The target is a 5' nucleotidase of the NT5C type from Weeksellaceae.

Target sequence: MTEKKVVYIDLDGVIVDLIDQMHIELAETSKIYKEKTDIIDDSETIFINSKPIPHALESIAELEKYYDVYILSTAPWHNVHSWSQKRLWVEKYMPTMFKKLILTHHKEQLIGDYLIDDRLKNGAAEFKGKHIHIFSDQYPTWQSVLDELIKNRN

Starting design, a 69-residue minibinder: MSNERARRARAILEEMAEELGLSVDEVQADPDGFYDAAAEALRDNGYDPESHRIRRSIYYFFFGLDPDD

The predicted pose of the binder on its target:
């Protein structure tokens, strides 16, 4: 039997619409932040209340037919709630990812074939496999990622 | 690496602030008040503000996030 290639997929901004939830919570809060992104470190609800990005969940389900899929995410160090809430979020929306959630600030340490990530931080730029920079000029949509990994596979 | 459309979208939004007689900081402080103007400015320049990628670019502008980061 041939083992499937490994695909790592980021959560925030790839599967989880964190920035939309950030906007919602900034509009509702009376707190004043020095930087708007400080709410990511402060909110006890932003990670658990975030919704999926359109087409993400169905695209991942399709990828699972061809690849061994893991979630590779970075929980903000200064938000202790984010660590457990990312696990709860994955359980709620992607039950097939049971025990396949990896939290790290050093994505370059992971051995695998592909990393689907919308950013270069936390070691993503130094990932030794292929970085699929989703929502970039080259991969502007989830469908473009599927075209690369399924349609053009081999 | 190349995210030219996102960088061009950001430049359009900075120009929109200037046309309103406002600093970028002043516009960024009120995303709800300026979101529709941002979407319209991008639509006028051939972008689809209803697409996820362009909505992401609009929010990145308002929140001071680097699209290449």
């Amino acid at each position: 039997m041939t083992e499937k290639k490994v695909v790592y997929i980021d959560l925030d901004g790839v599967i989880v619409d964190l920035i939309d939830q950030m906007h919602i919570e900034l509009a509702e809060t009376s707190k004043i932040y020095k930087e708007k992104t400080d709410i990511i470190d402060d909110s006890e609800t932003i990670f658990i209340n975030s919704k999926p990005i359109p087409h993400a969940l169905e695209s991942i389900a399709e990828l699972e037919k061809y690849y061994d899929v893991y979630i590779l995410s970075t929980a903000p160090w200064h938000n202790v709630h984010s660590w457990s809430q990312k696990r709860l979020w994955v359980e709620k929306y992607m039950p097939t990812m049971f025990k396949k959630l990896i939290l790290t600030h050093h994505k370059e340490q992971l051995i695998g074939d592909y990393l689907i990530d919308d950013r270069l931080k936390n070691g993503a730029a130094e990932f030794k496999g292929k970085h699929i920079h989703i929502f970039s000029d080259q991969y502007p949509t989830w469908q473009s990622v599927l075209d690369e990994l399924i349609k053009n596979r081999n | 690496m190349s995210n030219e459309r996102a960088r061009r979208a950001r430049a359009i939004l900075e120009e929109m602030a200037e046309e309103l007689g406002l600093s970028v900081d002043e516009v960024q402080a009120d995303p709800d008040g300026f979101y529709d103007a941002a979407a319209e400015a991008l639509r006028d320049n051939g972008y689809d503000p209803e697409s996820h990628r362009i909505r992401r670019s609009i929010y990145y502008f308002f929140f001071g996030l680097d699209p290449d980061d």

Nothing here is measured: all structures and binding effects are computational predictions.

## Positions 52 and 62

Would changing the binder's histidine 52 to phenylalanine and phenylalanine 62 to glutamate improve on the starting design, our first baseline? No, the prediction is a setback.

Both sit in the binder's fourth helix. Phe52 rests against the target's Ile53 and Phe135, as histidine does. Glu62 gives up a backbone hydrogen bond to the target's Lys36 and only grazes its His23, while the binder's Tyr59 loses a hydrogen bond to that histidine. This design alone cannot separate the two substitutions.

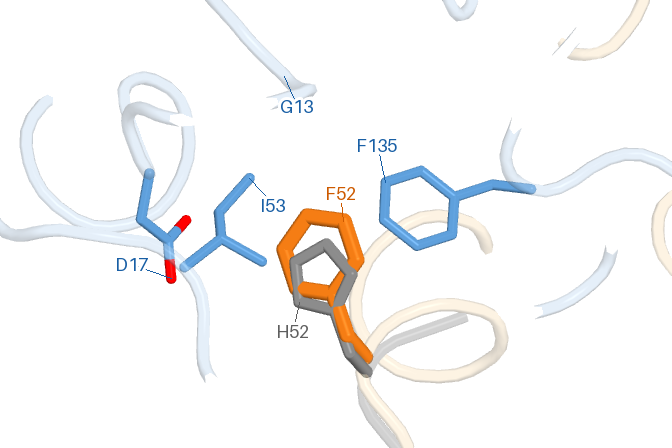
Histidine 52 to phenylalanine near the target's Ile53 and Phe135, with the old side chain gray, the new one orange and target residues blue. Here and below, any dashes link polar atoms that lie close in one sampled model; a bond that most other predictions lack is treated as absent in the text.

## Position 63

What does changing phenylalanine 63 to isoleucine do to affinity? Predicted affinity decreases.

The binder's ring lies across the target's Ile19, Met22, His23, Leu26 and Lys36. Isoleucine keeps Met22 and Lys36 and adds Thr37, but misses the rest, and the binder's Tyr59 again loses its hydrogen bond. A side chain that branches so near the backbone may fit this largely nonpolar patch poorly.

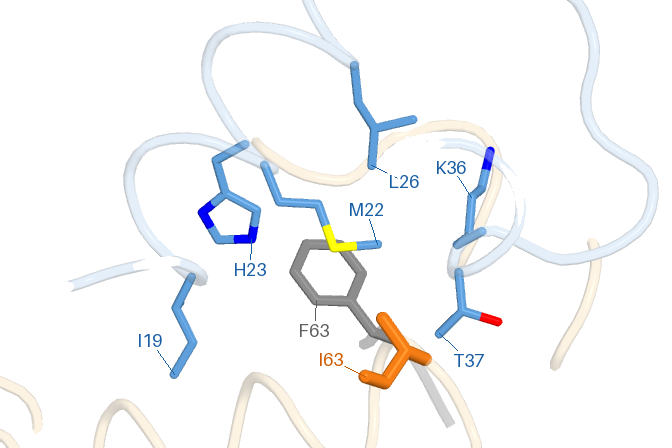
Phenylalanine 63 to isoleucine, with the target's Ile19, Met22, His23, Leu26, Lys36 and Thr37.

## Positions 60 and 62

Does changing tyrosine 60 to phenylalanine and phenylalanine 62 to methionine improve binding, or is it a liability? Neither; the pair is predicted to be neutral, and the baseline stays.

Without its hydroxyl, the binder's ring at 60 still meets the target's Ile19 and also reaches Arg119. Met62 only brushes the target's His23, and the binder's backbone hydrogen bonds from positions 28 and 62 to the target's Lys36 disappear. Those bonds seem dispensable, or else new contacts offset their loss.

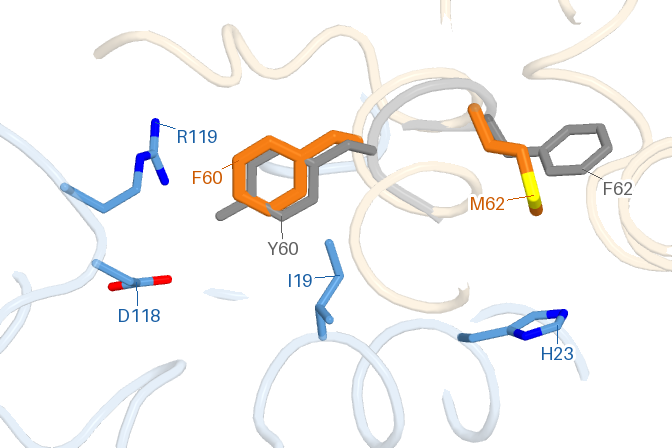
Tyrosine 60 to phenylalanine and phenylalanine 62 to methionine, with the target's Ile19, His23 and Arg119.

## Positions 3 and 53

Does changing asparagine 3 to leucine and arginine 53 to histidine weaken binding? Yes, predicted binding is far weaker.

The binder cannot be placed reliably, so only the old contacts offer clues. Its Asn3, in the opening loop, hardly meets the target. Its Arg53, in the fourth helix, lies along the target's Phe135, Ser136 and Pro140, hydrogen-bonds to the Phe135 backbone and forms a salt bridge with Asp137. Histidine is shorter and mostly uncharged, making it the likelier cause, though it is not tested alone.

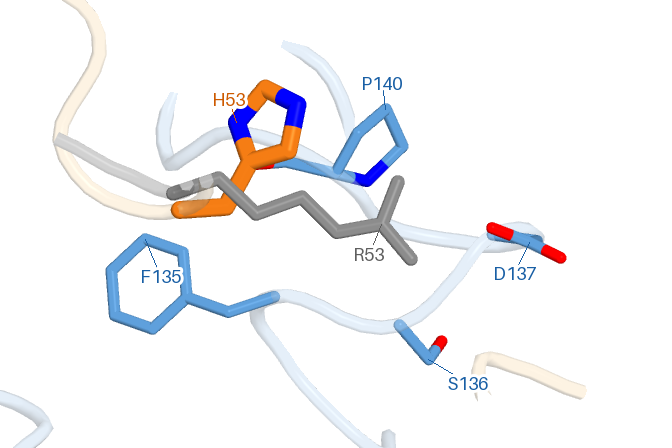
Arginine 53 to histidine, with the target's Phe135, Ser136, Asp137 and Pro140.

## Positions 28 and 53

Does a design changing glutamine 28 to glutamate and arginine 53 to tyrosine bind more tightly than the baseline? No; modelled binding is much weaker.

Again no dependable complex emerges. In the baseline, Gln28 in the binder's second helix makes a backbone hydrogen bond with the target's Lys36. Tyrosine at 53 offers bulk, but no charge to pair with the target's Asp137. Glu28 may contribute, yet the loss of Arg53 is what this design shares with the previous one.

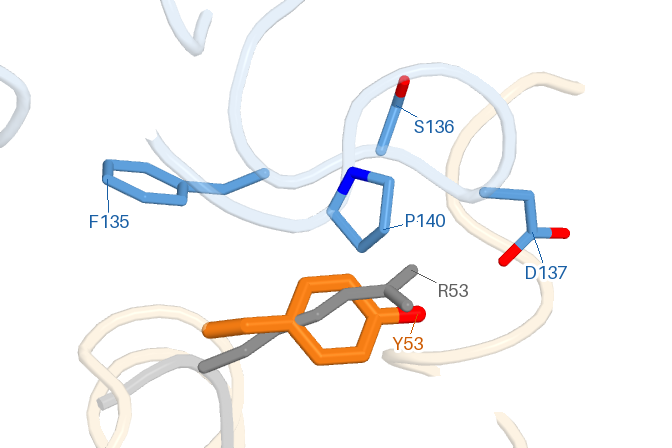
Arginine 53 to tyrosine, with the target's Phe135, Ser136, Asp137 and Pro140.

## Position 4

Does changing glutamate 4 to glutamine hurt binding? No, predicted binding is essentially unchanged, and the substitution is not kept.

Either residue, in the binder's first helix, makes a backbone hydrogen bond with the target's Asp137. Removing a negative charge near an aspartate might look helpful, but this contact appears indifferent to it.

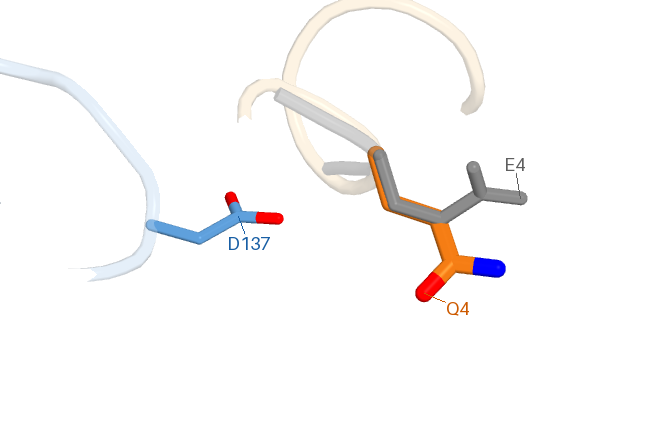
Glutamate 4 to glutamine, with the target's Asp137.

## Positions 52 and 63

Would swapping the baseline for a design changing histidine 52 to phenylalanine and phenylalanine 63 to methionine be an improvement? No, it is a predicted setback.

The binder's Phe52 keeps the same neighbours as histidine. Met63 reaches the target's Met22, Leu26 and Lys36 but, like isoleucine, misses Ile19 and His23, which may be the important omission. Elsewhere, the binder's Arg5 and Tyr59 lose hydrogen bonds to the target's Asp137 and His23, respectively.

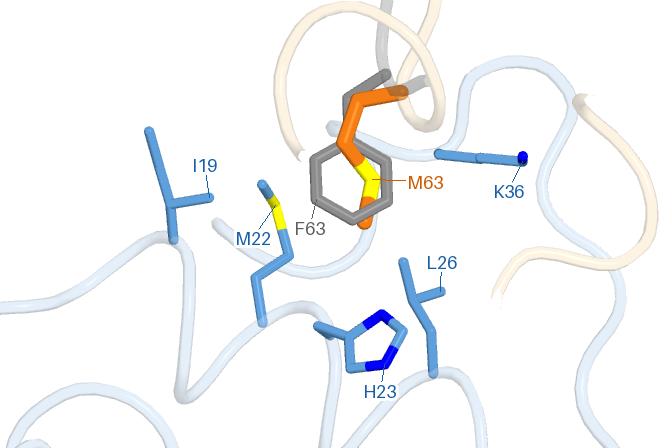
Phenylalanine 63 to methionine, with the target's Ile19, Met22, His23, Leu26 and Lys36.

## Positions 53 and 62

How does changing arginine 53 to asparagine and phenylalanine 62 to tyrosine affect affinity? Computed affinity decreases.

The binder's Asn53 only skims the target's Phe135 and Pro140, with neither the salt bridge nor the hydrogen bond that arginine makes. Tyr62 leans against the target's Lys36 in place of the backbone hydrogen bond. Its share is unknown, but the result again suggests that position 53 needs reach and positive charge.

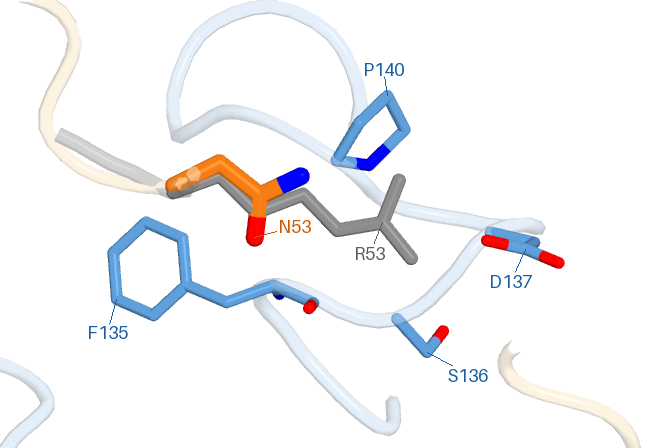
Arginine 53 to asparagine, with the target's Phe135, Ser136, Asp137 and Pro140.

## Positions 52 and 62

Does changing histidine 52 to phenylalanine and phenylalanine 62 to lysine improve binding, or is it a liability? The pair is predicted to be a liability.

The binder's placement is too uncertain for new contacts to be read. Lys62 would put a positive charge near the target's Lys36, but repulsion alone cannot explain why the design with glutamate here also falls behind.

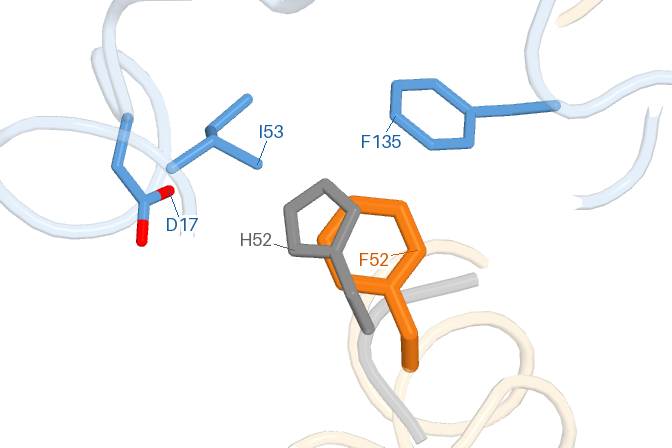
Histidine 52 to phenylalanine, with the target's Asp17, Ile53 and Phe135.

## Positions 55 and 56

Does changing arginine 55 to asparagine and arginine 56 to lysine weaken binding? Yes, the predicted loss is large.

In the baseline, the binder's Arg55 forms salt bridges with the target's Asp17 and Asp20, and Arg56 with Asp118. The new design has no trustworthy binding arrangement. Asparagine removes a charge, while lysine keeps one but lacks arginine's broad hydrogen-bonding tip. Either could loosen the hold on this acidic surface.

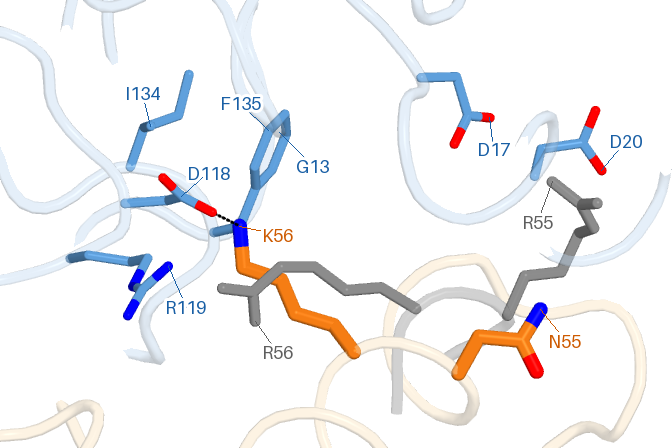
Arginine 55 to asparagine and arginine 56 to lysine, with the target's Asp17, Asp20 and Asp118.

## Positions 60 and 65

Does a design changing tyrosine 60 to tryptophan and leucine 65 to tyrosine bind more tightly than the baseline? No; binding is expected to be weaker.

The binder's Tyr60 normally touches the target's Ile19, and Leu65, in the tail loop, touches Thr37. Both replacements are bulkier and might crowd the interface, but without a reliable model of the complex this remains a guess.

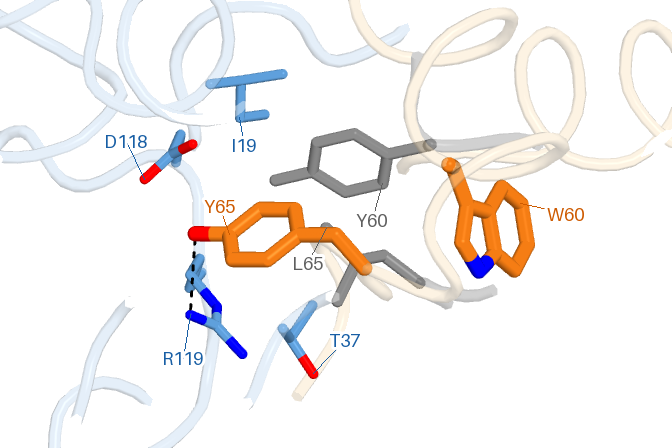
Tyrosine 60 to tryptophan and leucine 65 to tyrosine, with the target's Ile19 and Thr37.

## Position 52

Does changing histidine 52 to phenylalanine, on its own, hurt binding? No, it is predicted to help, and this design becomes the baseline.

The neighbours are still the target's Ile53 and Phe135. Both are hydrophobic, so a nonpolar ring plausibly suits them better than polar histidine. The earlier setbacks involving Phe52 now point to its companions in the binder: Glu62, Met63 and Lys62. A useful substitution can be hidden by its partner.

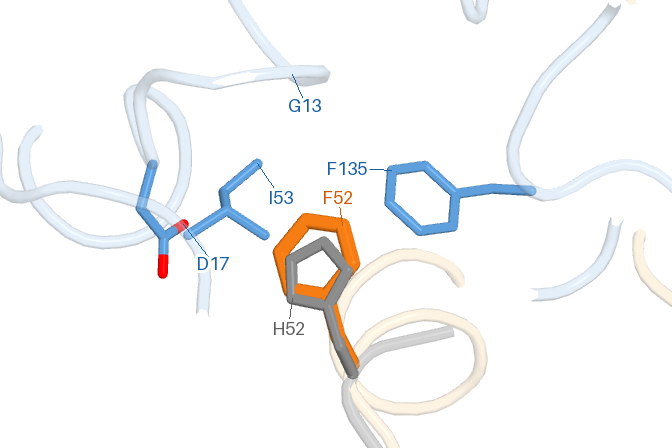
Histidine 52 to phenylalanine, with the target's Gly13, Asp17, Ile53 and Phe135.

## Positions 2 and 59

Would changing serine 2 to aspartate and tyrosine 59 to lysine improve on the baseline? Yes, the prediction is an improvement, and both are carried forward.

The binder's Asp2 keeps serine's backbone-to-backbone hydrogen bond with the target's Asp137. Where Tyr59 lies against the target's Ile19 and His23, Lys59 keeps Ile19 and adds a salt bridge to Asp20. The binder's Leu65 also reaches Ile19. Lysine's greasy stem and charged tip suit this mixed surface and could explain the gain, although neither substitution is tested separately.

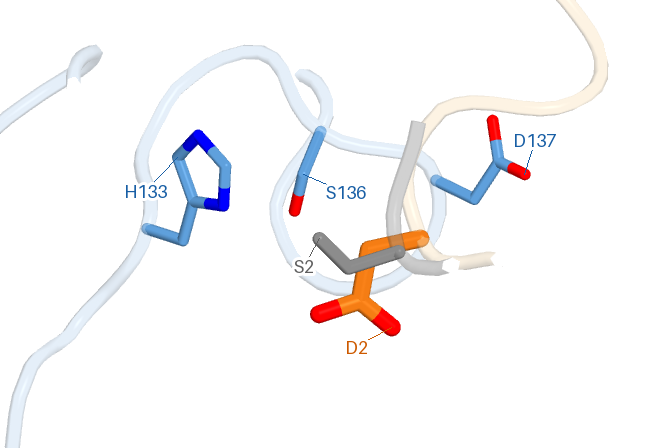
Serine 2 to aspartate, with the target's His133, Ser136 and Asp137.

## Positions 5 and 63

What effect does changing arginine 5 to leucine and phenylalanine 63 to leucine have on affinity? Predicted affinity increases, giving a new baseline.

The binder's Leu5 makes a backbone hydrogen bond with the target's Asp137, which Arg5 merely touches in the preceding baseline. Leu63 lets go of the target's Leu26 but keeps Met22, Lys36 and, unlike isoleucine or methionine, Ile19 and His23. The binder's Phe52 now reaches the target's Pro54, and Arg53 hydrogen-bonds to the Ser136 backbone. These gains may outweigh the binder's Asp32 losing its hydrogen bond to the target's His23, Leu65 leaving Ile19, and Asp2 approaching the like-charged Asp137. The credit belongs to the pair.

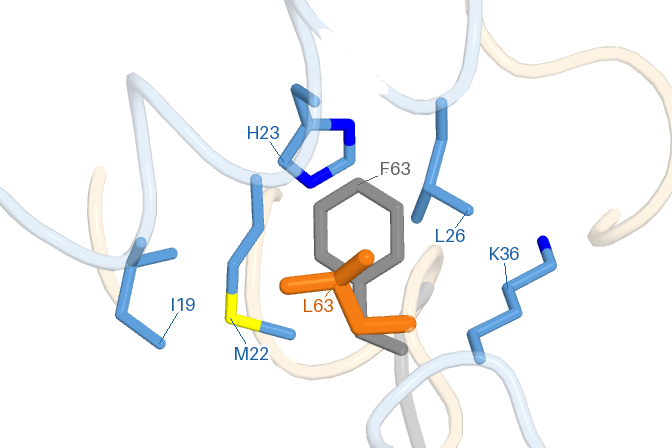
Phenylalanine 63 to leucine, with the target's Ile19, Met22, His23, Leu26 and Lys36.

## Position 12

Does changing isoleucine 12 to valine improve binding, or is it a liability? Neither; it is modelled as neutral, and the baseline stands.

Neither side chain, in the binder's first helix, makes lasting contact with the target. The close approach of the binder's Asp2 to the target's Asp137 disappears, without evident benefit.

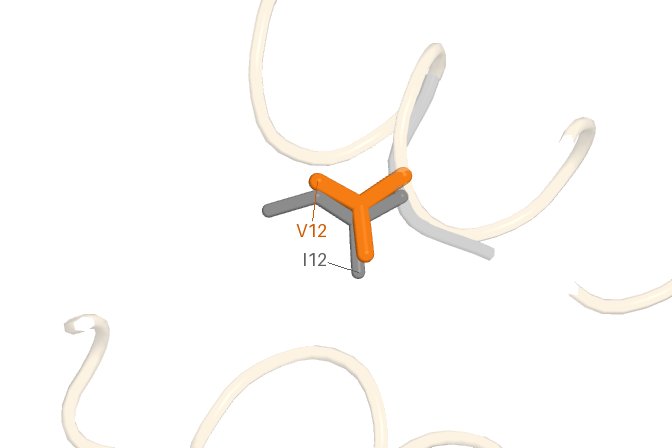
Isoleucine 12 to valine, with no target residue close enough to be drawn.

## Position 34

Does changing phenylalanine 34 to histidine weaken binding? No, predicted binding looks unaffected, and the baseline is retained.

This position in the binder's third helix has no steady contact with the target before or after, which probably explains the indifference.

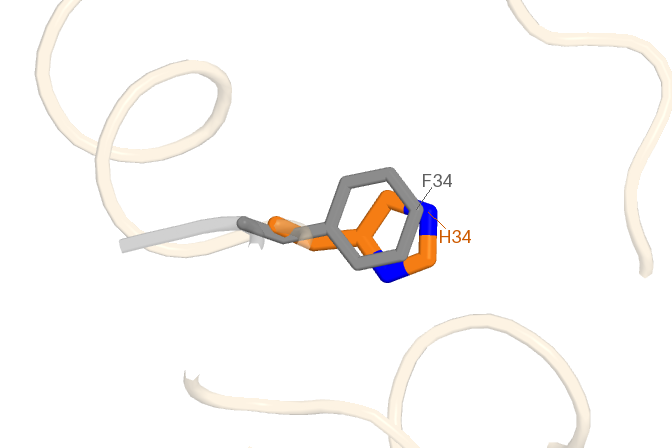
Phenylalanine 34 to histidine, with no target residue close enough to be drawn.

## What the predictions favor

The best design carries Asp2, Leu5, Phe52, Lys59 and Leu63. It is predicted to bind far better than the start, with a confidently modelled interface.

Its sequence is: MDNELARRARAILEEMAEELGLSVDEVQADPDGFYDAAAEALRDNGYDPESFRIRRSIKYFFLGLDPDD

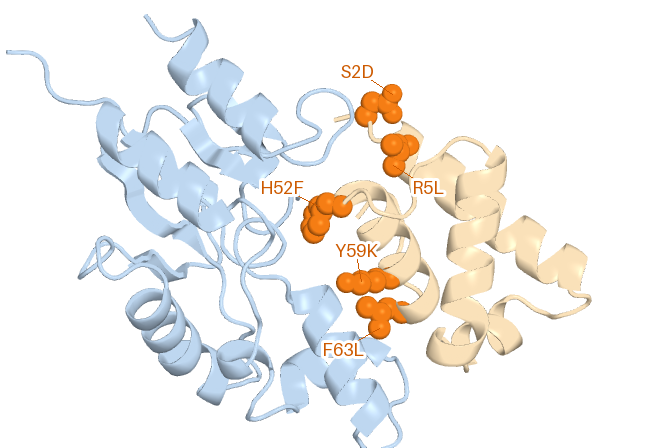
The whole final complex, with the target pale blue, the binder pale orange and side chains that differ from the start as orange spheres.

The binder's fourth helix carries most of the interface, and the predictions favor positive side chains where it faces the target's aspartates: Arg53 for Asp137, Arg56 for Asp118 and Lys59 for Asp20. Every design replacing Arg53 fares worse, as does the one replacing Arg55 and Arg56 together, though Arg55's salt bridges are no longer evident in the best design.

Between these charges, the predictions favor nonpolar side chains that fit. Position 52 prefers phenylalanine against the target's Ile53, Pro54 and Phe135. Position 60 accepts tyrosine or phenylalanine against the target's Ile19, and position 63 suits leucine or phenylalanine, which reach both Ile19 and His23. At the edges, the binder's first residues hold the target's Asp137 through backbone hydrogen bonds, and its Asp69 pairs with the target's Arg119 and Lys121.

The predictions argue against giving up the fourth helix's arginines, placing glutamate or lysine at binder position 62, using isoleucine or methionine at 63, and enlarging 60 and 65 together.